Q: What surface of the target does this binder cover?

A: It covers a helical stretch, where charged side chains mix with leucines and alanines, and neighbouring strands bearing aromatic and other nonpolar residues. The target is an EthD domain-containing protein from Sordariomycetes, and its partner is a helical minibinder of 83 residues. Every effect on binding described here, like every structure, is predicted by computation rather than measured.

Q: The target sequence is: MANTQPLIKFDVCIYKKDNIPEEEFFNWATKVYPEKATDVIKKYGIVKWTQTVQPAQFREPLRHALKNEMGRPGWSIPDYDLVATYWLRSLDDLKTLTTSPEWAALEEGALAISNPDKGHFVVGYETVQFENNI

The starting binder is: SAKEALRAFVTLFNQLLITLLQVGIAAGDNDAAKVEKYAGELEALIGTYKDLKGKGMLTKKQQGQSEKLIKATAKAVEDYRNS

Co-folded model of the target and the binder:
């Protein structure tokens, strides 16, 4: 790893639909969806995939503190509910995955529970500085 | 069906988005062969877009999203070619 090219880290920041309870969305994101998606994602050379859920009850107290107590008025806590992260050797692998019939079916299911009108991408090269054994 | 139309749009949108990123990277690397490869892929995707639009499978919002990505990708190719 230290002597290889950095991996591309591709983040998709996803908002749930307003009418979906947070508990239901997080169960989908961490249990239901991965049961269907993991083998599909592994098939196309993706190095690592994670789902990070962001509970709303953490966000508002931190926003209050940033604005009023910590002297960081230009800092923000975003409102997305999920970050799907893919580590890639090449964007070609993600392109192959996302054009597959299996992916189209997975995205259809995701669009039933997520808000397609909002989202963010964060794309960059990851250089691992440190990683402990778990 | 509505499910088929949604799946087709999702596939098209993802193809256009990644092609745009690939053109940007290839142009930044001054890799003319890759820029031309992705320009060819964009032309195929424009054909796919026109087919879906002609079949009434895209909402007006989805048409706008697709056209913006097509336009951005085409501009990135043309800017490189003219540099």
């Amino acid at each position: 790893m230290a002597n290889t090219q950095p991996l591309i880290k591709f983040d998709v920041c996803i908002y749930k639909k307003d009418n979906i309870p947070e508990e239901e969305f997080f169960n989908w994101a961490t249990k239901v969806y991965p049961e269907k998606a993991t083998d599909v994602i592994k098939k196309y050379g993706i190095v690592k995939w994670t789902q990070t859920v962001q509970p709303a009850q953490f966000r508002e107290p931190l926003r209050h503190a940033l604005k009023n107590e910590m002297g960081r008025p230009g800092w923000s806590i975003p409102d997305y509910d999920l970050v799907a992260t893919y580590w890639l050797r090449s964007l070609d692998d993600l392109k192959t995955l996302t054009t597959s019939p299996e992916w189209a079916a997975l995205e259809e299911g995701a669009l039933a529970i997520s808000n397609p009108d909002k989202g963010h991408f964060v794309v960059g090269y990851e250089t691992v500085q440190f990683e402990n054994n778990i | 069906s509505a499910k088929e139309a949604l799946r087709a749009f999702v596939t098209l949108f993802n193809q256009l988005l990644i092609t745009l990123l690939q053109v940007g990277i290839a142009a930044g690397d001054n890799d003319a062969a890759k820029v031309e490869k992705y320009a060819g892929e964009l032309e195929a995707l424009i054909g796919t877009y026109k087919d879906l639009k002609g079949k009434g499978m895209l909402t007006k919002k989805q048409q706008g999203q697709s056209e913006k990505l097509i336009k951005a990708t085409a501009k990135a190719v043309e800017d490189y070619r003219n540099s």

The first round makes Q15S, I18Q and Q22N in the binder's first helix. What do these replace?

A: Q15 rests on target T99, I18 meets target L94 and K95, and Q22 touches target L91 while hydrogen-bonding to D92 and K95. Together the mutations are expected to reduce affinity, so the start remains the incumbent, the best design so far. The variant has no reliable binding geometry. Making position 18 polar may cost nonpolar contact, but its effect isn't isolated.

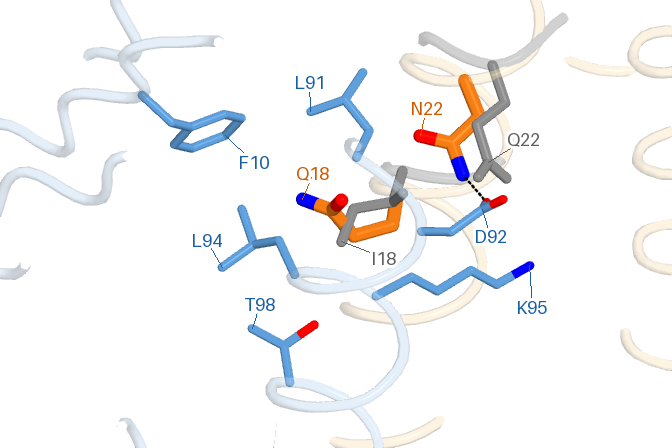
Binder mutations I18Q and Q22N are shown near target L91, D92, L94 and K95, with old side chains gray, new ones orange and target residues blue. In every panel, a dashed line is a polar contact in that particular model; the text goes by what most predictions agree on, which may be fewer bonds.

Q: What about R7D alone?

A: Binder R7 lies over target A104 and A105 and forms a salt bridge with E108. The mutant is expected to be a weaker binder. Its placement is uncertain, but aspartate probably trades attraction to E108 for repulsion and covers less of the alanines.

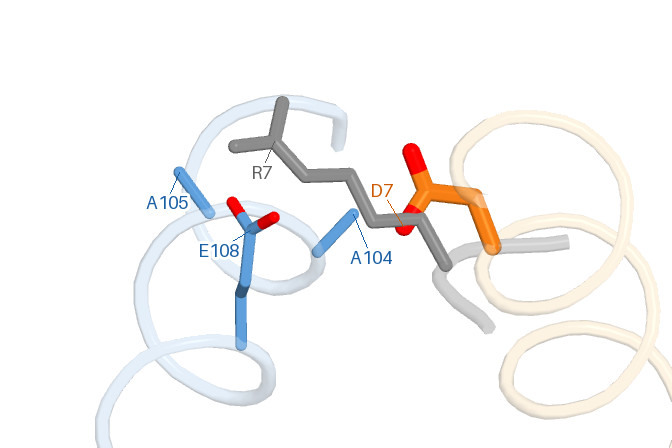
Binder R7D is shown beside target A104, A105 and E108.

Q: And R7D with I18V and Q22E?

A: That alters the bridge to target E108 and the contacts with L91, D92, L94 and K95. This combination is also expected to reduce affinity. No dependable pose emerges, and since R7D could suffice to explain the loss, it says little about the other two.

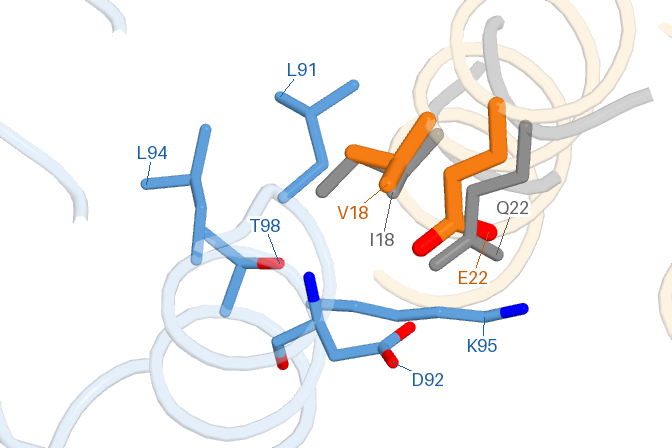
Binder Q22E and I18V appear with target L91, D92, L94 and K95.

Q: How does L17V with K61M fare?

A: L17 touches F121 on a target strand, while K61, in the binder's third helix, pairs with target loop residue D117. Predicted affinity is about unchanged, and the incumbent stays. V17 still reaches F121, whereas M61 only grazes D117, suggesting that this salt bridge contributes little.

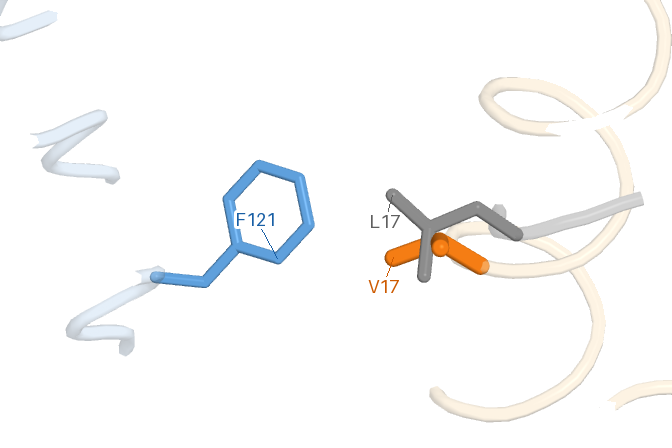
Binder L17V is shown against target F121.

Q: What happens with V10I?

A: Binder V10, in the first helix, sits against target E107. The mutation is expected to enhance affinity and is carried forward. Isoleucine keeps that contact and also reaches target E108. Its extra carbon probably covers more of the glutamates' hydrocarbon stems, which offer nonpolar surface despite their charged tips.

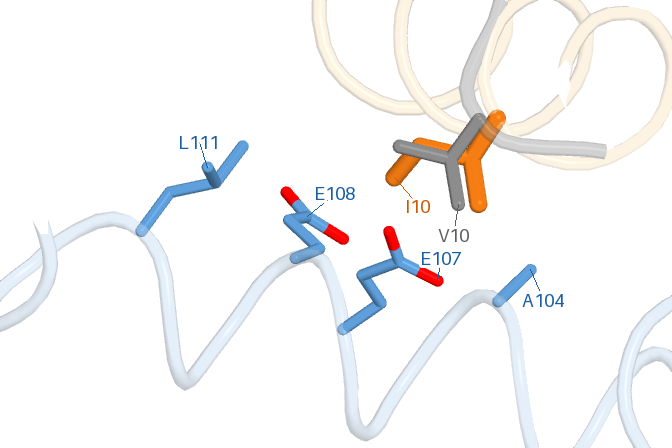
Binder V10I appears among target A104, E107, E108 and L111.

Q: On that new incumbent, what do N14D and I18H do?

A: Binder N14 lies against target T98 and hydrogen-bonds to its backbone and to E107; binder I18 contacts target L94 and K95. The pair is expected to give a weaker binder, with no trustworthy pose. Aspartate lacks asparagine's hydrogen-bond donor and may repel E107, while histidine is more polar than isoleucine. Either could be responsible.

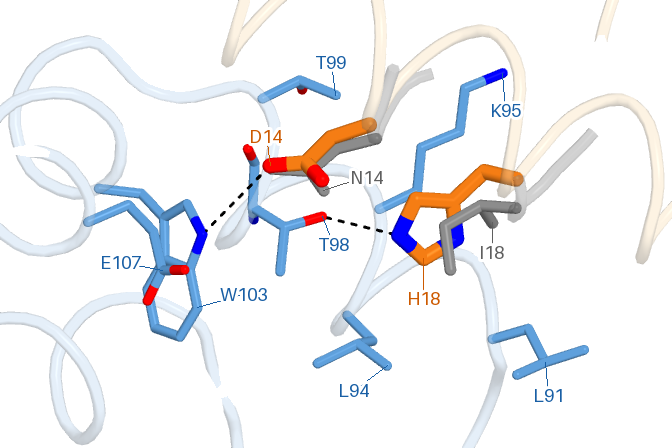
Binder I18H and N14D are shown with target L94, K95, T98 and E107.

Q: What about Q22K?

A: Binder Q22 touches target L91 and hydrogen-bonds to both D92 and K95. Lysine here is expected to reduce affinity sharply. The new contacts can't be assigned, but an amide can serve an acid and a base at once, whereas lysine accepts no hydrogen bond and would likely repel K95.

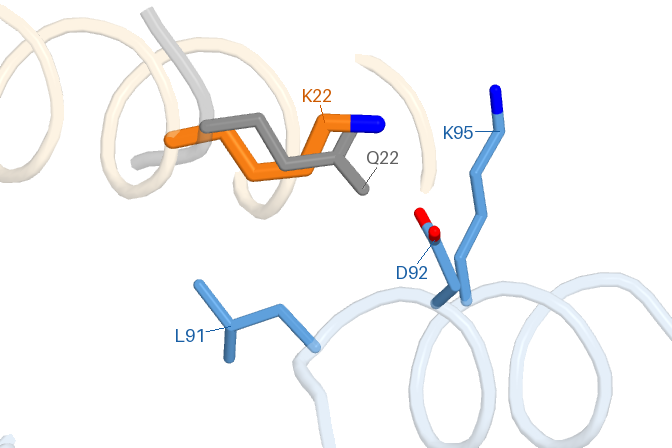
Binder Q22K is shown near target L91, D92 and K95.

Q: And K3L, near the start of the first helix?

A: Binder K3 leans on target E108. The leucine variant is expected to be a weaker binder. It can't be placed reliably, though losing a positive charge beside that glutamate is a plausible cause.

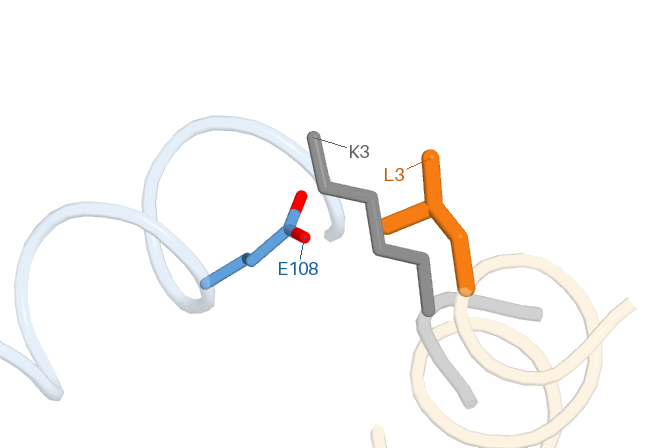
Binder K3L appears beside target E108.

Q: The next round changes the second helix with Y38K and E41D. What follows?

A: Y38 only brushes target D92, and E41 forms a salt bridge with target K95. These mutations are expected to reduce affinity. With the binding geometry unresolved, the contacts offer no explanation, and neither mutation can be blamed alone.

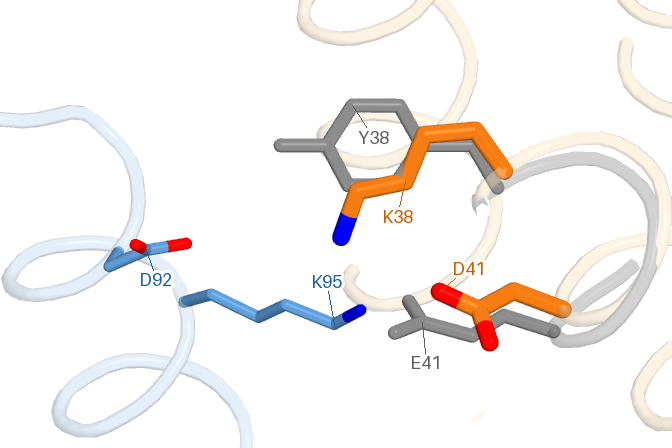
Binder E41D and Y38K are shown with target D92 and K95.

Q: What does K3Y do?

A: It again replaces the lysine beside target E108, and it too is expected to reduce affinity. No clear pose results. That an aliphatic and an aromatic replacement both fall short suggests the charge matters.

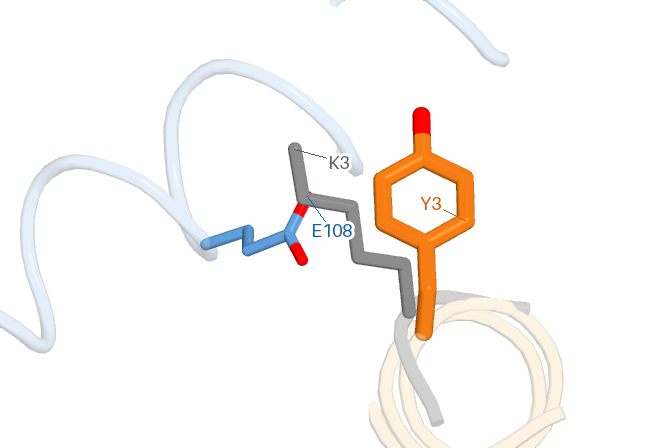
Binder K3Y is shown next to target E108.

Q: How about T11E, Q22E and I25V together?

A: T11 contacts target T99, Q22 links target D92 and K95, and both Q22 and I25 touch target L91. The result is expected to be a weaker binder. E11 shifts to target A104, V25 only skims target L91 and Y125, and binder I10 loses target E108. E22 bridges to K95 and hydrogen-bonds to the D92 backbone, but sits near that residue's negative charge. Repulsion and looser packing may both contribute.

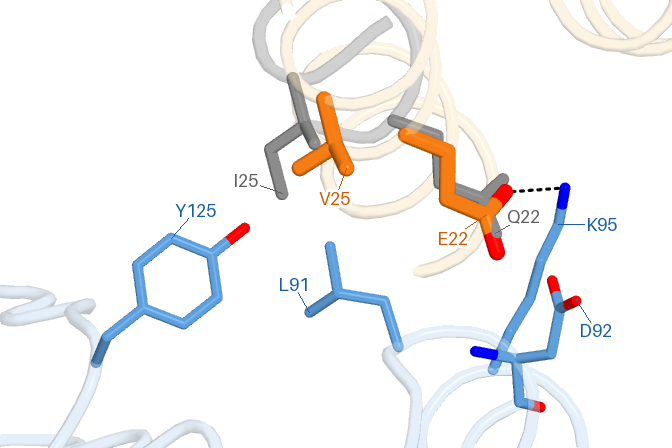
Binder Q22E and I25V appear with target L91, D92, K95 and Y125.

Q: And Q15G?

A: Binder Q15 rests against target T99. Removing its side chain is expected to enhance affinity greatly, and this becomes the incumbent. G15 hardly meets target K95 or T99, while binder K37 gains a salt bridge with target D92. Glycine usually destabilizes helices, so perhaps the glutamine was crowding the interface and the extra room outweighs that cost. The earlier serine came with two other mutations, which could have masked a similar benefit.

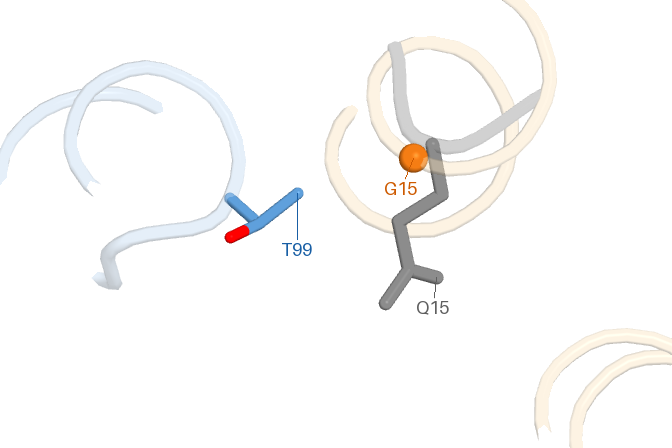
Binder Q15G is shown beside target T99.

Q: What does I18V do by itself?

A: In this incumbent, binder I18 contacts target F10, L91, L94 and K95. The variant is expected to bind about equally well and isn't kept. Valine loses F10 but holds the others, which apparently suffices.

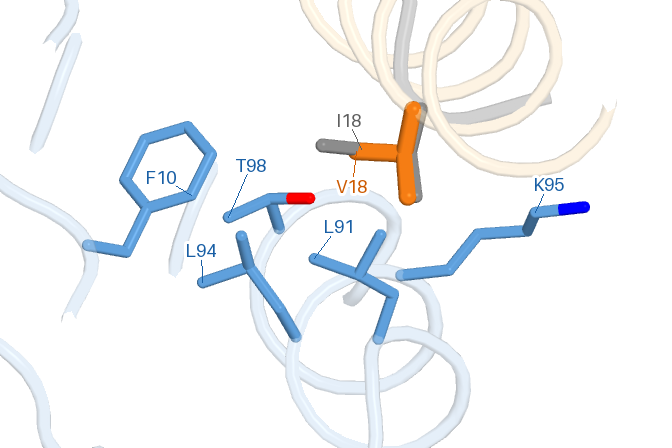
Binder I18V appears among target F10, L91, L94 and K95.

Q: What comes of L17F, I25Q and G64A?

A: L17 meets target F121, I25 now only grazes target L91 and Y125, and G64, in the third helix, has no lasting target contact. The trio is expected to enhance affinity, and all three carry forward. F17 reaches target F10 as well as F121, and Q25 lies against L91 and hydrogen-bonds to Y125. A64 stays off the interface, and the binder's K37 bridge disappears. Aromatic packing, the new hydrogen bond or a steadier helix could each help.

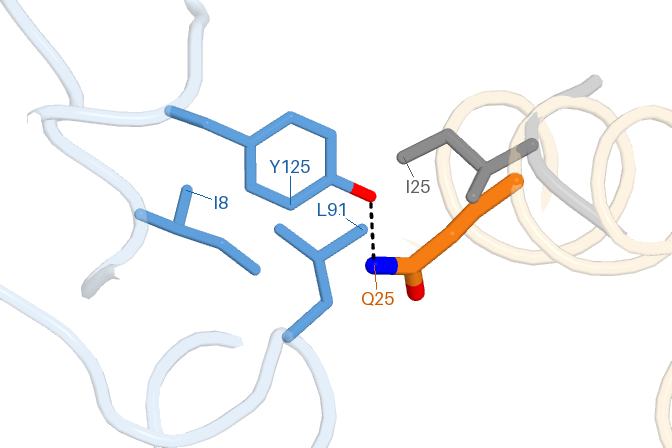
Binder I25Q is shown with target I8, L91 and Y125.

Q: What about I10K with T19E?

A: Binder I10 covers target A104, E107 and E108, and T19 hydrogen-bonds to target K95. This variant is expected to be a much weaker binder. K10 scarcely reaches E107, and binder L6 loses its contact with E108. New salt bridges, from binder E19 to K95 and binder K3 to E108, apparently can't repay the lost packing, though neither mutation is tested alone.

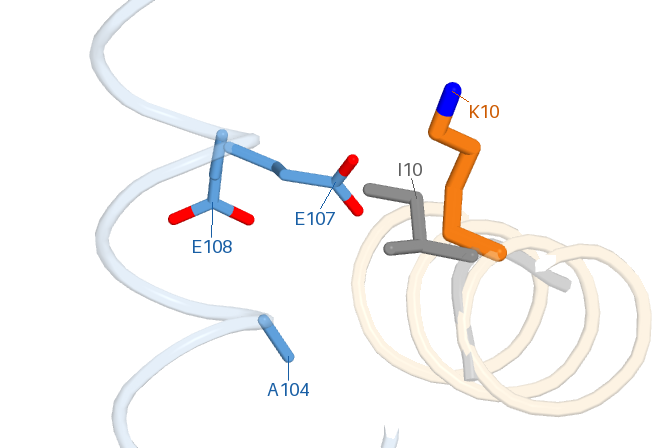
Binder I10K is shown near target A104, E107 and E108.

Q: And K3Y, I18D and L21M?

A: K3 touches target E108, I18 sits against target L94 and K95, and L21 lightly brushes target F10, L91 and V123. The set is expected to reduce affinity severely and yields no reliable pose. K3Y was already unfavorable alone, and pressing a charged aspartate toward L94 probably adds to the cost.

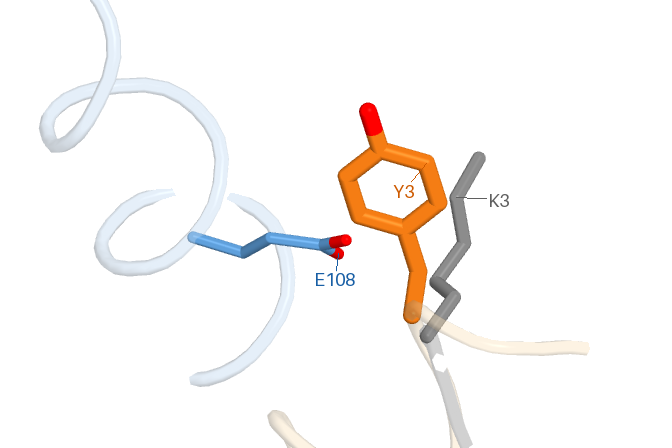
Binder K3Y is shown beside target E108, with the variant laid onto the earlier design's pose.

Q: What happens when I18V is paired with E41D?

A: I18 contacts target L94 and K95, and E41 bridges to that same lysine. The pair is expected to make a stronger binder and becomes the incumbent. D41 keeps the bridge, V18 adds target L91, and binder L21 settles against target L91 and V123. Two shorter side chains may allow a closer fit. On earlier backgrounds, I18V alone was neutral and E41D with Y38K was unfavorable, so the benefit may depend on context.

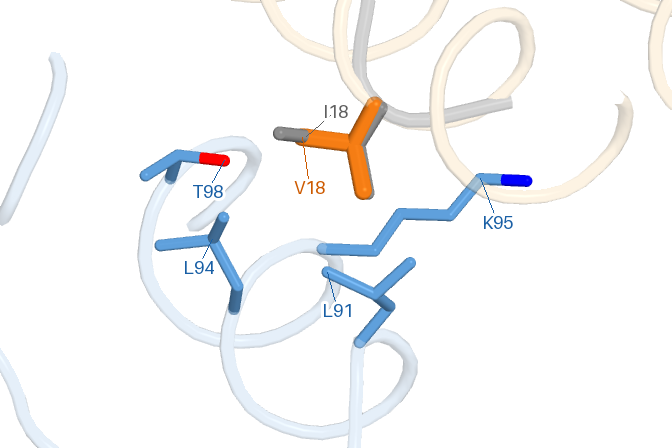
Binder I18V appears with target L91, L94, K95 and T98.

Q: How do Q25E and K61T compare?

A: Q25 touches target L91 and hydrogen-bonds to Y125, while K61 pairs with target D117. Little change in affinity is expected, so the incumbent stands. E25 preserves both contacts, presumably because glutamate also accepts hydrogen bonds, and T61 makes no consistent contact with the target.

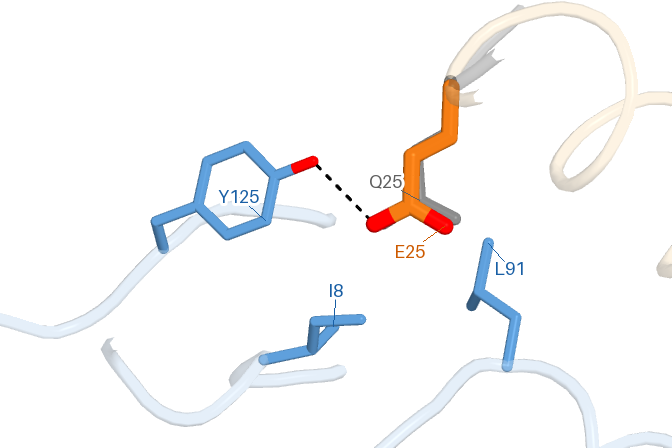
Binder Q25E is shown near target I8, L91 and Y125.

Q: And K61N alone?

A: This replaces the lysine bridging to target D117. The variant is expected to be a comparable binder and isn't adopted. N61 has no stable target contact, which suggests the bridge is dispensable, perhaps because water competes for those charges.

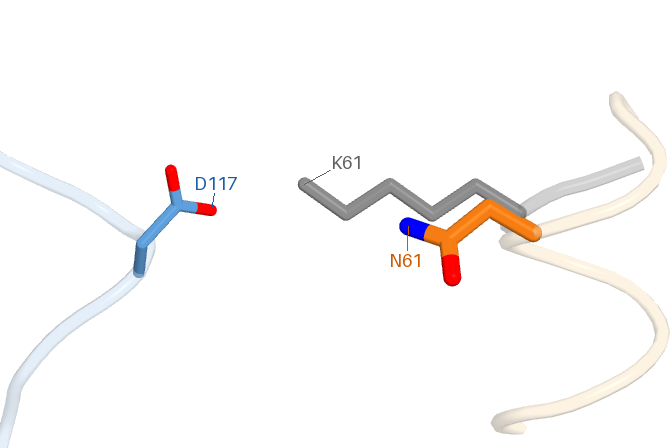
Binder K61N is shown with target D117.

Q: Which design ranks highest overall?

A: The one carrying V10I, Q15G, L17F, I18V, I25Q, E41D and G64A. It is expected to be a much stronger binder than the start, and its interface is confidently predicted.

Its sequence is: SAKEALRAFITLFNGLFVTLLQVGQAAGDNDAAKVEKYAGDLEALIGTYKDLKGKGMLTKKQQAQSEKLIKATAKAVEDYRNS

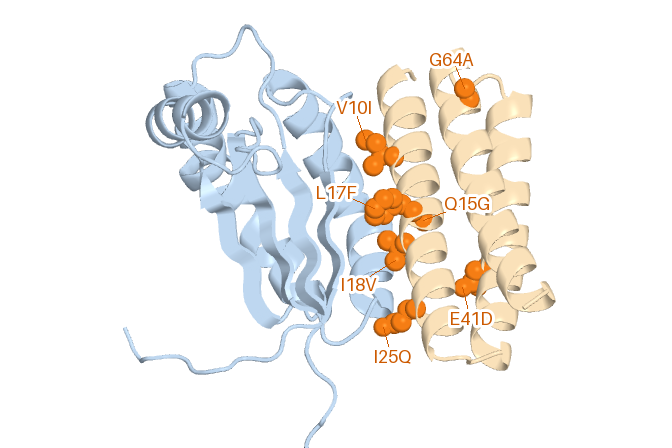
The whole final complex shows the target in pale blue and the binder in pale orange, with side chains that differ from the start as orange spheres.

Q: So what does this target want from a binder?

A: The predictions favor an interface carried mainly by the first helix. At one end, positive K3 and R7 face target E108, while L6 and I10 supply nonpolar contact, with isoleucine preferred to valine at 10. In the middle, they favor glycine at 15 and a branched nonpolar residue at 18, with L21 against target L91 and V123. The best design also sets an aromatic ring at 17 against target F10 and F121, though that mutation is never isolated.

Among polar contacts, they favor neutral amides at binder 14, for target T98 and E107, and at binder 22, for target D92 and K95. Position 25 can offer glutamine or glutamate to target Y125, and an acid at 41 pairs with target K95. Position 61 appears tolerant.

The predictions disfavor removing the positive charge at binder 3, reversing it at 7, and especially placing lysine at 22. Variants with lysine at 10, or polar or charged residues at 18, also fare poorly, although always alongside other mutations. Overall, they favor close fit and matched hydrogen bonds over simply adding salt bridges.